# Fitting a nanobody to a cyclo-malto-dextrinase domain

The target is a cyclo-malto-dextrinase C-terminal domain-containing protein from Bacteroidota, possibly just one domain of it. All structures and outcomes here are computed rather than measured, with each effect inferred by comparing predicted interfaces.

Target: MKHYVLQKGVYVYERYLDNKNILVFMNGTSNDVEINLDRYAESIKNRQSGKDVISGRTVSLDNTLKLSPKEILILE

Starting nanobody: QVQLQESGGGLVQPGGSLRLSCAASGTFASLEFMGWYRQAPGKERELVASISPQGFTKYAESVEGRFTISRDNVKNTLYLQMNSLKPEDTAMYYCRDFLRQSWGQGTQVTVSS

The two are predicted to dock like this:
């Protein structure tokens, strides 16, 4: 699976589990970060949103993704 | 399939401590993105703590400084060390594997004098 390190402590993963492509975004830093989603277009495959497994909320995959400190988003 | 079994709950006085365990087993059992949730009577299930494969942790504000999530990858066991317990921590506590979206059956924690 693809694993990107955008900066120290900020990670993006793509996992295939069963019949699902799961995207993981993780901010291991103490700062807010914004991730430009253009780099991950192949993994996003024109999805407009994803459902965060942790919170149950729908997250927009439009242009950028904002992560608060220590936030993990696991989008299905 | 992964199977999650919590243990370590019980009755404790305010100010006391408990350590919850969550043993993971089954095909493809591994501890990657894991968390603890809790549900008090009449309330929604809420995230208490999460941990990443790299060991990055996040806590609910209500438990920050009192609870510590950790894991033992050799034993495939997730832990929640709960210190300085308060009556408002009374709840059923659940272990969760985020990638597999699996839940344990829960362990009851009751903080009462």
């Amino acid at each position: 699976m693809k694993h990107y390190v955008l900066q120290k402590g900020v990670y993006v993963y793509e996992r295939y589990l069963d019949n699902k492509n799961i995207l993981v975004f993780m901010n291991g830093t103490s700062n807010d970060v914004e991730i430009n989603l253009d780099r991950y277009a192949e993994s996003i495959k024109n999805r407009q949103s994803g459902k965060d497994v942790i919170s149950g909320r729908t997250v927009s995959l439009d242009n950028t993704l904002k992560l608060s400190p220590k936030e993990i988003l696991i989008l299905e | 399939q992964v199977q999650l079994q919590e243990s370590g709950g019980g009755l404790v006085q305010p100010g006391g401590s408990l350590r919850l365990s969550c043993a993971a087993s089954g095909t493809f059992a591994s501890l990657e993105f894991m968390g603890w949730y809790r549900q008090a009577p009449g309330k929604e299930r809420e995230l208490v703590a999460s941990i990443s494969p790299q060991g990055f942790t996040k806590y609910a504000e209500s438990v920050e400084g009192r609870f510590t999530i950790s894991r033992d990858n050799v034993k495939n066991t997730l832990y929640l060390q709960m210190n300085s317990l308060k009556p408002e921590d009374t709840a059923m506590y659940y272990c969760r594997d985020f990638l597999r979206q699996s839940w344990g059956q829960g362990t009851q924690v009751t903080v009462s004098s």

Residues are numbered sequentially along each chain, without an antibody numbering scheme.

The nanobody sits against a sheet and its adjoining loops. In CDR1, F33 rests on target Y13, V24, I72 and I74, while E32 pairs with target R15. CDR2 reaches from target Y11 and M26 to K70. CDR3 covers target V53, I54 and I74 and hydrogen-bonds to E76. Framework residues Y37 and L47 also meet target I54.

Each trial mutates the running best, initially this design.

## The hydrophobic patch and its charged edges

Trial 1. What does F33W+S52T+F98P do across the three loops?

Prediction: The complex is greatly destabilized, and the nanobody cannot be placed reliably. The two phenylalanines previously covered hydrophobic target residues, sharing I74, and S52 touched target M26. Proline could distort CDR3, but no single mutation can be blamed.

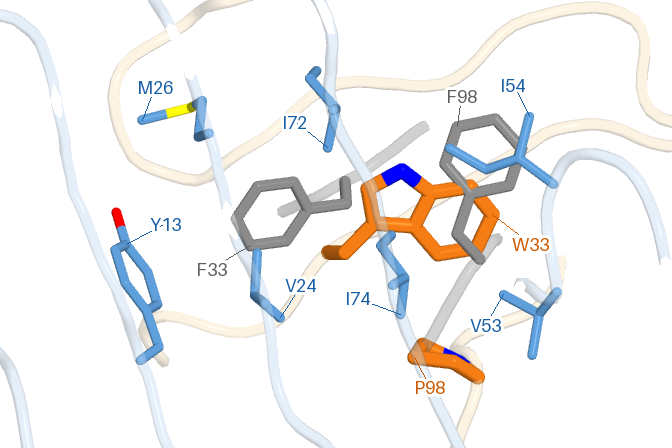
F33W and F98P near target Y13, V24, I54 and I74, with old side chains gray, new ones orange and target residues blue. Here and below, any dashes link polar atoms that lie close in one sampled model; the discussion ignores those that don't recur across predictions.

Trial 2. How does E32I fare in CDR1?

Prediction: Binding is far weaker, with no dependable pose. The glutamate formed a salt bridge with target R15. Isoleucine offers that arginine neither charge nor a hydrogen bond, a likely reason for the loss.

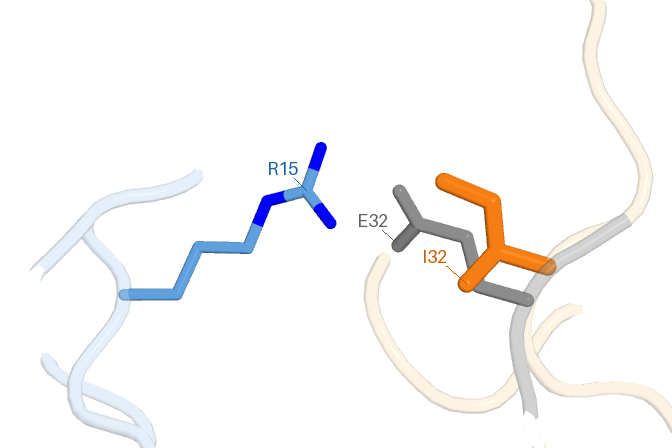
E32I beside target R15.

Trial 3. What follows from Q101K in CDR3?

Prediction: Affinity falls. Lysine keeps the contact with target V53 and turns a hydrogen bond to E76 into a salt bridge. However, it also lies near target K20, and repulsion may outweigh the gain in this pose. The starting design remains the running best.

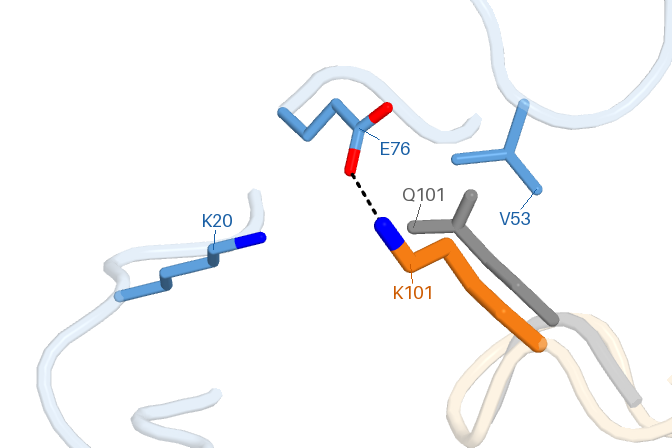
Q101K among target K20, V53 and E76.

## CDR2 and the neighbouring loops

Trial 4. How does F33W+F56L+T57I compare?

Prediction: The combination is harmful. W33 adds target M26 to its partners, L56 trades target Y11 for K70 and I72, and I57 loses a faint touch on target K70. Meanwhile, binder K58 lets go of target P69 and K70, and L99 leaves target I74. These losses may offset the extra packing.

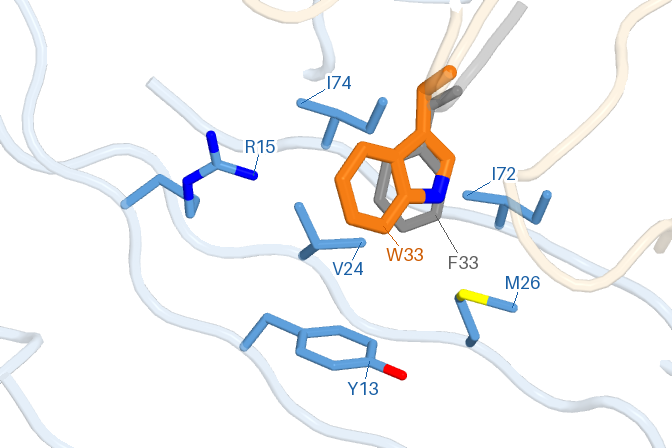
F33W near target Y13, V24, M26, I72 and I74.

Trial 5. What happens with I51L+Q54Y+F98I?

Prediction: Binding is reduced. Y54 lies against target Y11 and M26 but gives up glutamine's hydrogen bond to Y13. I98 keeps target I54 but loses I74, and L51 no longer grazes target I72. Binder K58 again detaches, so the cost could be spread over several sites.

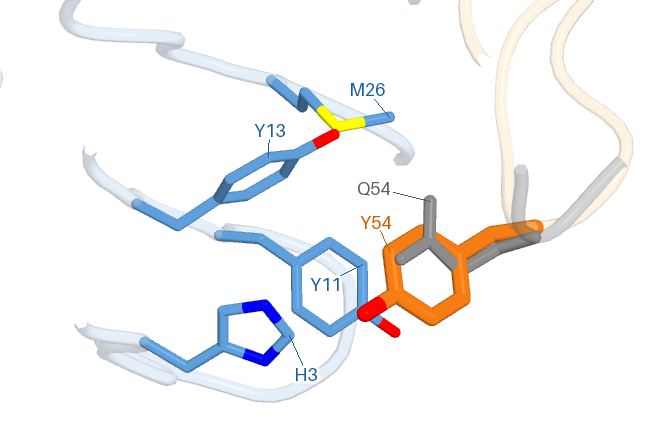
Q54Y near target Y11, Y13 and M26.

Trial 6. What is the effect of S50Y+F98L+Q101K?

Prediction: The nanobody binds more tightly, and all three mutations enter the running best. Serine hardly reached target I72, whereas Y50 nestles against target I54 and I72 and hydrogen-bonds to the backbone of K70 and I72. L98 preserves phenylalanine's contacts, K101 pairs with target E76, and K58 gains a hydrogen bond to target S68. Tyrosine's mix of ring and hydroxyl is a plausible source of the gain, though this trial does not isolate it.

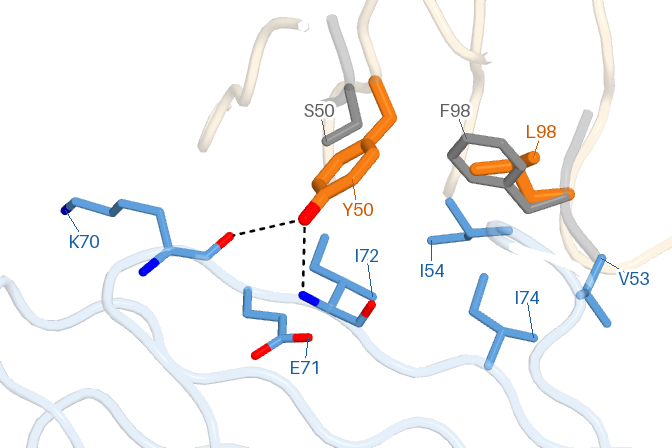
S50Y and F98L near target I54, K70, I72 and I74.

Trial 7. What does F56Y change?

Prediction: Binding is essentially unchanged, and the running best keeps F56. Tyrosine retains target M26 and G28 and adds Y11, while binder K58 loses its bond to target S68. The hydroxyl seems to bring no net benefit.

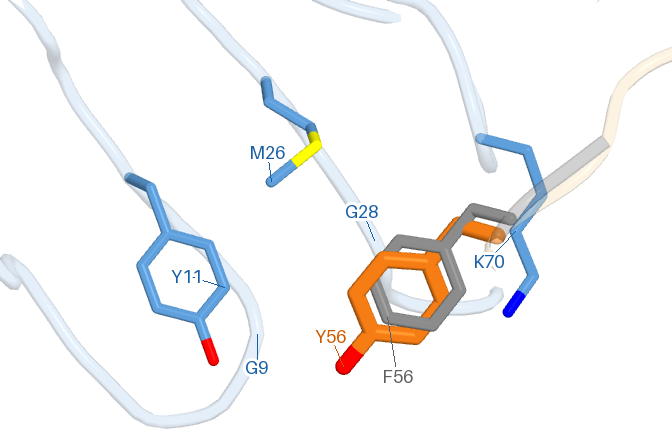
F56Y beside target Y11, M26 and G28.

## Polar and nonpolar contacts around the sheet

Trial 8. How does the complex respond to F33R+K58R+L99V?

Prediction: It is severely destabilized, leaving the binding position uncertain. F33 and L99 both covered target I74, and K58 engaged target S68, P69 and K70. Putting arginine into the hydrophobic patch is probably costly, although the other two mutations may contribute.

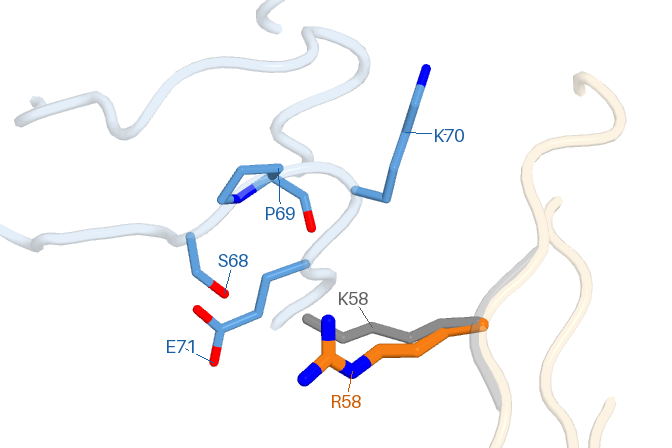
K58R, laid onto the earlier design's pose, near target S68, P69 and K70.

Trial 9. What comes of E32Q?

Prediction: The mutation is harmless, though without a gain it is not kept. A hydrogen bond to target R15 replaces the salt bridge. Taken with E32I, this suggests that the arginine needs a polar partner, which need not be charged.

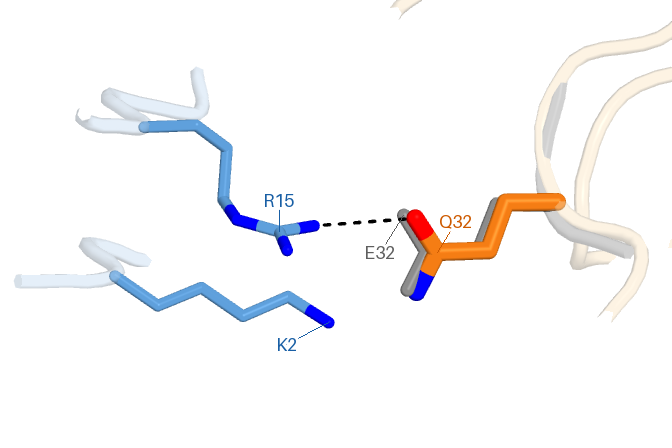
E32Q near target K2 and R15.

Trial 10. Where does Y50I+F56Y+R100L lead?

Prediction: The nanobody binds more weakly. I50 retains target I54 but loses I72 and both backbone hydrogen bonds. Y56 trades target M26 for Y11, and L100 loses a light touch on target L17. Both framework contacts with target I54 also disappear. Since F56Y alone is neutral in the predictions, suspicion falls mainly on the other two mutations.

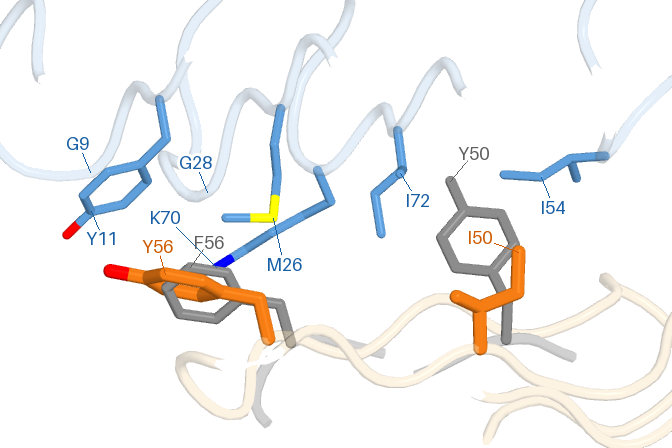
Y50I and F56Y near target Y11, G28, I54 and I72.

Trial 11. What does R96Q do in CDR3?

Prediction: Affinity falls sharply. Arginine hydrogen-bonded to the backbone of target V53, while the shorter glutamine finds no lasting partner. Binder Y37 and L47 also release target I54, suggesting that R96 helps seat this whole side of the nanobody.

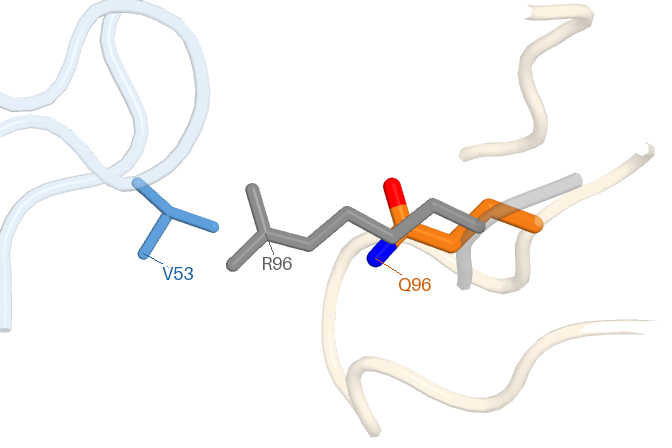
R96Q beside target V53.

Trial 12. And how does L99K fare?

Prediction: It is very harmful, and no trustworthy pose emerges. Leucine lay against target I74. Lysine would bring a positive charge to that hydrophobic surface, with target R15 nearby, which may explain the result.

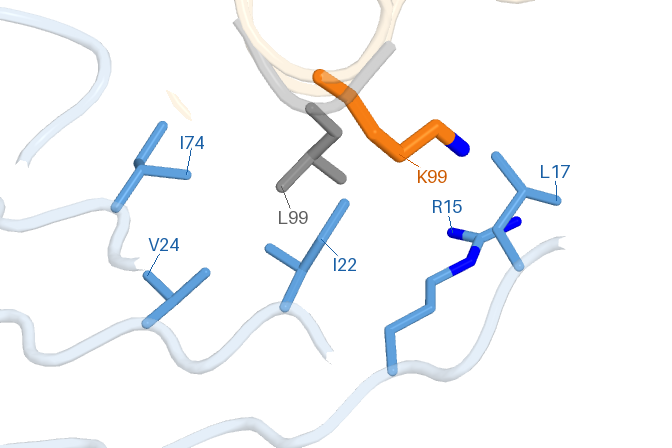
L99K near target R15, L17, I22, V24 and I74.

## CDR2 against target M26 and I72

Trial 13. What is the effect of F56V?

Prediction: Binding is improved, and V56 joins the running best. Valine keeps the ring's contacts with target M26 and G28 and adds K70. A compact, branched side chain appears to fit this spot better than an aromatic one.

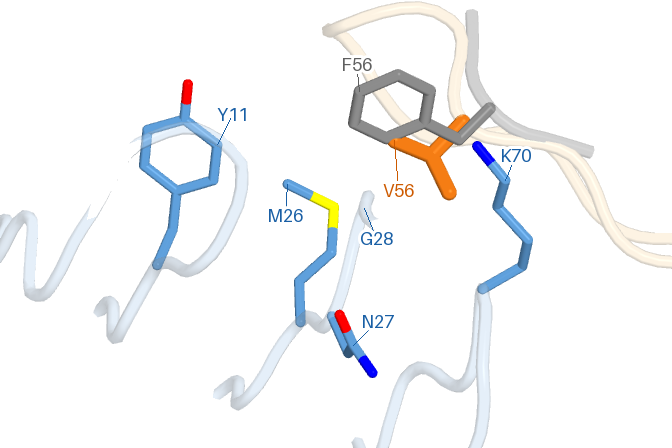
F56V among target M26, G28 and K70.

Trial 14. What happens with S52G?

Prediction: The complex is stabilized, so G52 is carried forward. Serine only brushed target M26 and I72, and glycine merely brushes I72. The gains lie with its neighbours: P53 meets target Y13, V56 meets target I72, and Q54 meets target Y11 while giving up its hydrogen bond to Y13. Removing the side chain may let the loop settle closer.

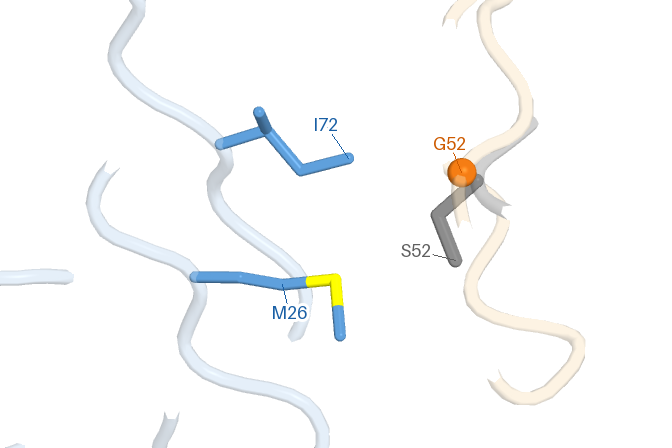
S52G near target M26 and I72.

Trial 15. With G52 in place, what does V56F do?

Prediction: Affinity falls, so valine stays. The ring reaches target Y11 but loses K70 and I72. Binder Q54 also leaves target M26, and K58 loses its bond to target S68. Valine is thus favored over phenylalanine with either serine or glycine at 52.

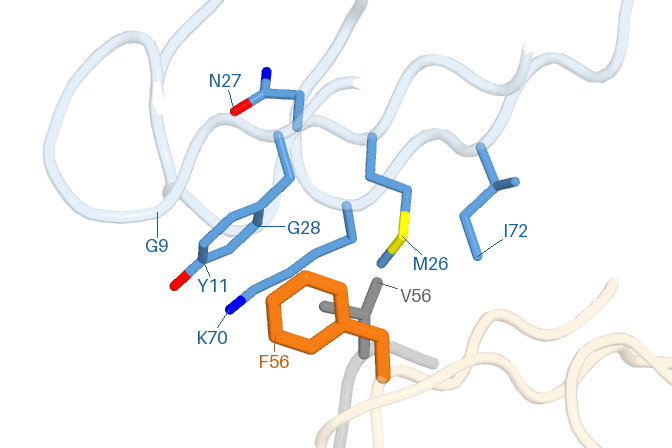
V56F near target Y11, M26, G28, K70 and I72.

Trial 16. How does Y50N+G52L+V56T compare?

Prediction: Binding is greatly reduced. N50 just skims target I54 and makes neither of tyrosine's backbone bonds. L52 now presses against target M26 and I72, but T56 keeps only M26 of valine's partners. Binder F33 loses target I72, and the framework loses target I54. Bulk at 52 may push the loop away, though its effect cannot be separated from the others.

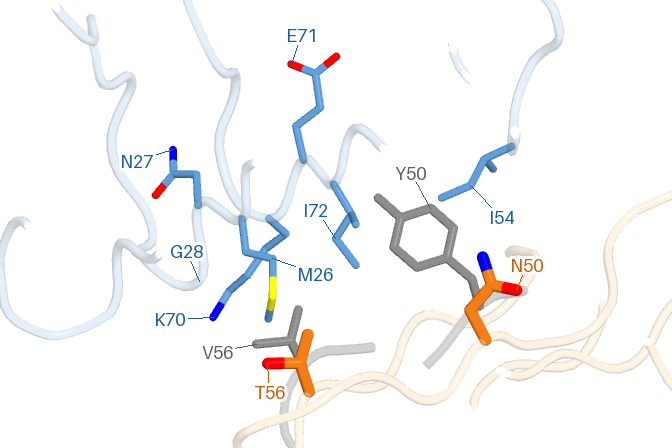
Y50N and V56T near target M26, G28, I54, K70 and I72.

## CDR3 and CDR2 around target I54

Trial 17. What follows from R96K+L98M+L99V?

Prediction: The nanobody binds much more weakly. K96 pairs with target E76 instead of bonding to the V53 backbone. M98 moves from target I54 and I74 to I22 and V53, and V99 from target I74 to R15 and L17. Binder F33 loses target I72 and I74 as well. The pose seems to slide off the hydrophobic patch, and a new salt bridge does not compensate.

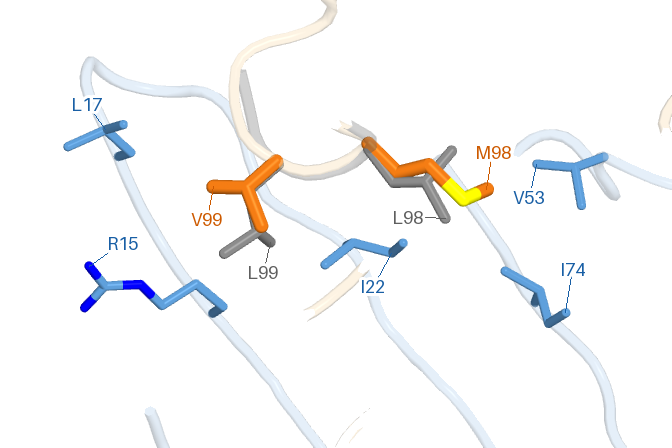
L98M and L99V near target R15, L17, I22, V53 and I74, with the old binder laid onto the new pose.

Trial 18. What does Y50K+P53V+Q54Y do?

Prediction: It strongly destabilizes the complex, and the nanobody's placement becomes unclear. Y50 lay against target I54, E71 and I72, while P53 and Q54 together covered target Y11, Y13 and M26. Lysine may suit the isoleucines poorly, and replacing proline may reshape the loop, but their shares are unknown.

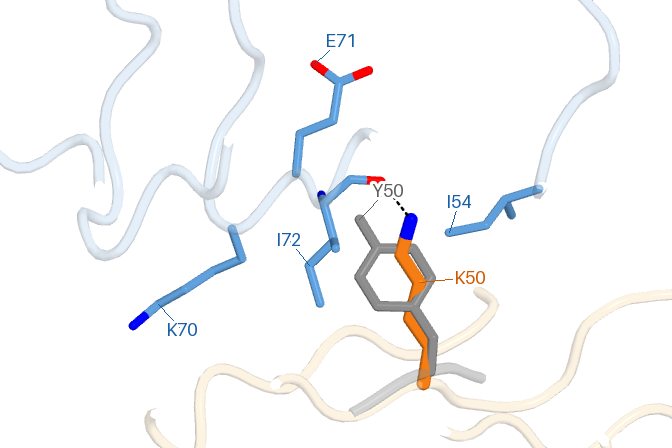
Y50K near target I54, K70, E71 and I72.

Trial 19. What is the effect of Y50I alone?

Prediction: Affinity drops steeply. Isoleucine touches only target I54, losing E71, I72 and the backbone bonds to K70 and I72. Binder F33, L47 and Q54 each lose a contact too. Hydrophobicity alone seems insufficient here, as tyrosine also supplies reach and hydrogen bonding.

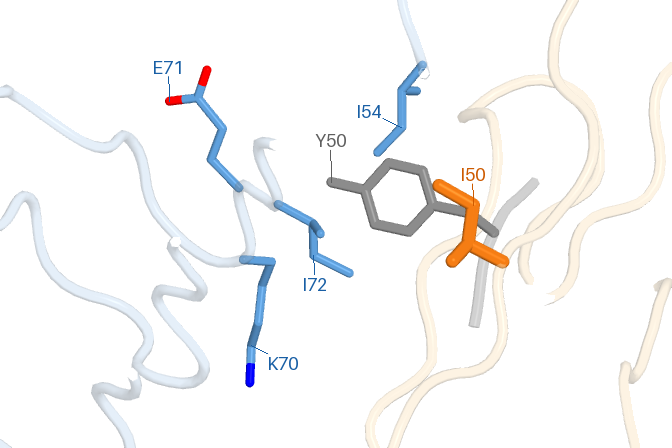
Y50I near target I54, K70, E71 and I72.

## What this target wants

The overall best design comes from trial 14 and carries S50Y+S52G+F56V+F98L+Q101K. It is predicted to bind far more tightly than the start, with a confidently modelled interface.

Final nanobody: QVQLQESGGGLVQPGGSLRLSCAASGTFASLEFMGWYRQAPGKERELVAYIGPQGVTKYAESVEGRFTISRDNVKNTLYLQMNSLKPEDTAMYYCRDLLRKSWGQGTQVTVSS

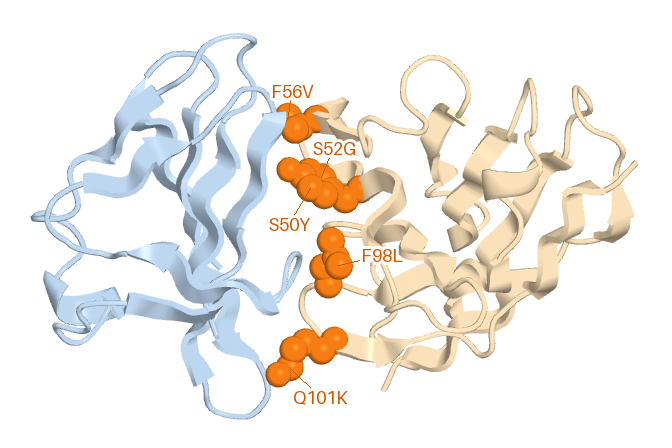
The final complex, with the target pale blue, the binder pale orange and side chains that differ from the start as orange spheres.

The predictions favor nonpolar cover over target V24, I54, I72 and I74, supplied here by binder F33, L98 and L99. They favor tyrosine at binder position 50, which spans two of those isoleucines and bonds to the target backbone. Near target M26, they prefer a compact CDR2, with glycine at 52 and valine at 56.

Around this patch, the favored binder residues are polar: glutamate or glutamine at 32 for target R15, and arginine at 96 for the target V53 backbone. Binder K58 bonds to target S68 and P69 in the best design. K101 pairs with target E76, but is predicted to be harmful alone and is kept only alongside Y50 and L98.

The predictions argue against charge on the hydrophobic patch, a nonpolar partner for target R15, shorter replacements for binder Y50 or R96, and an aromatic ring in place of V56. New contacts count for little when the rest of the nanobody loses its hold on target I54, I72 or I74.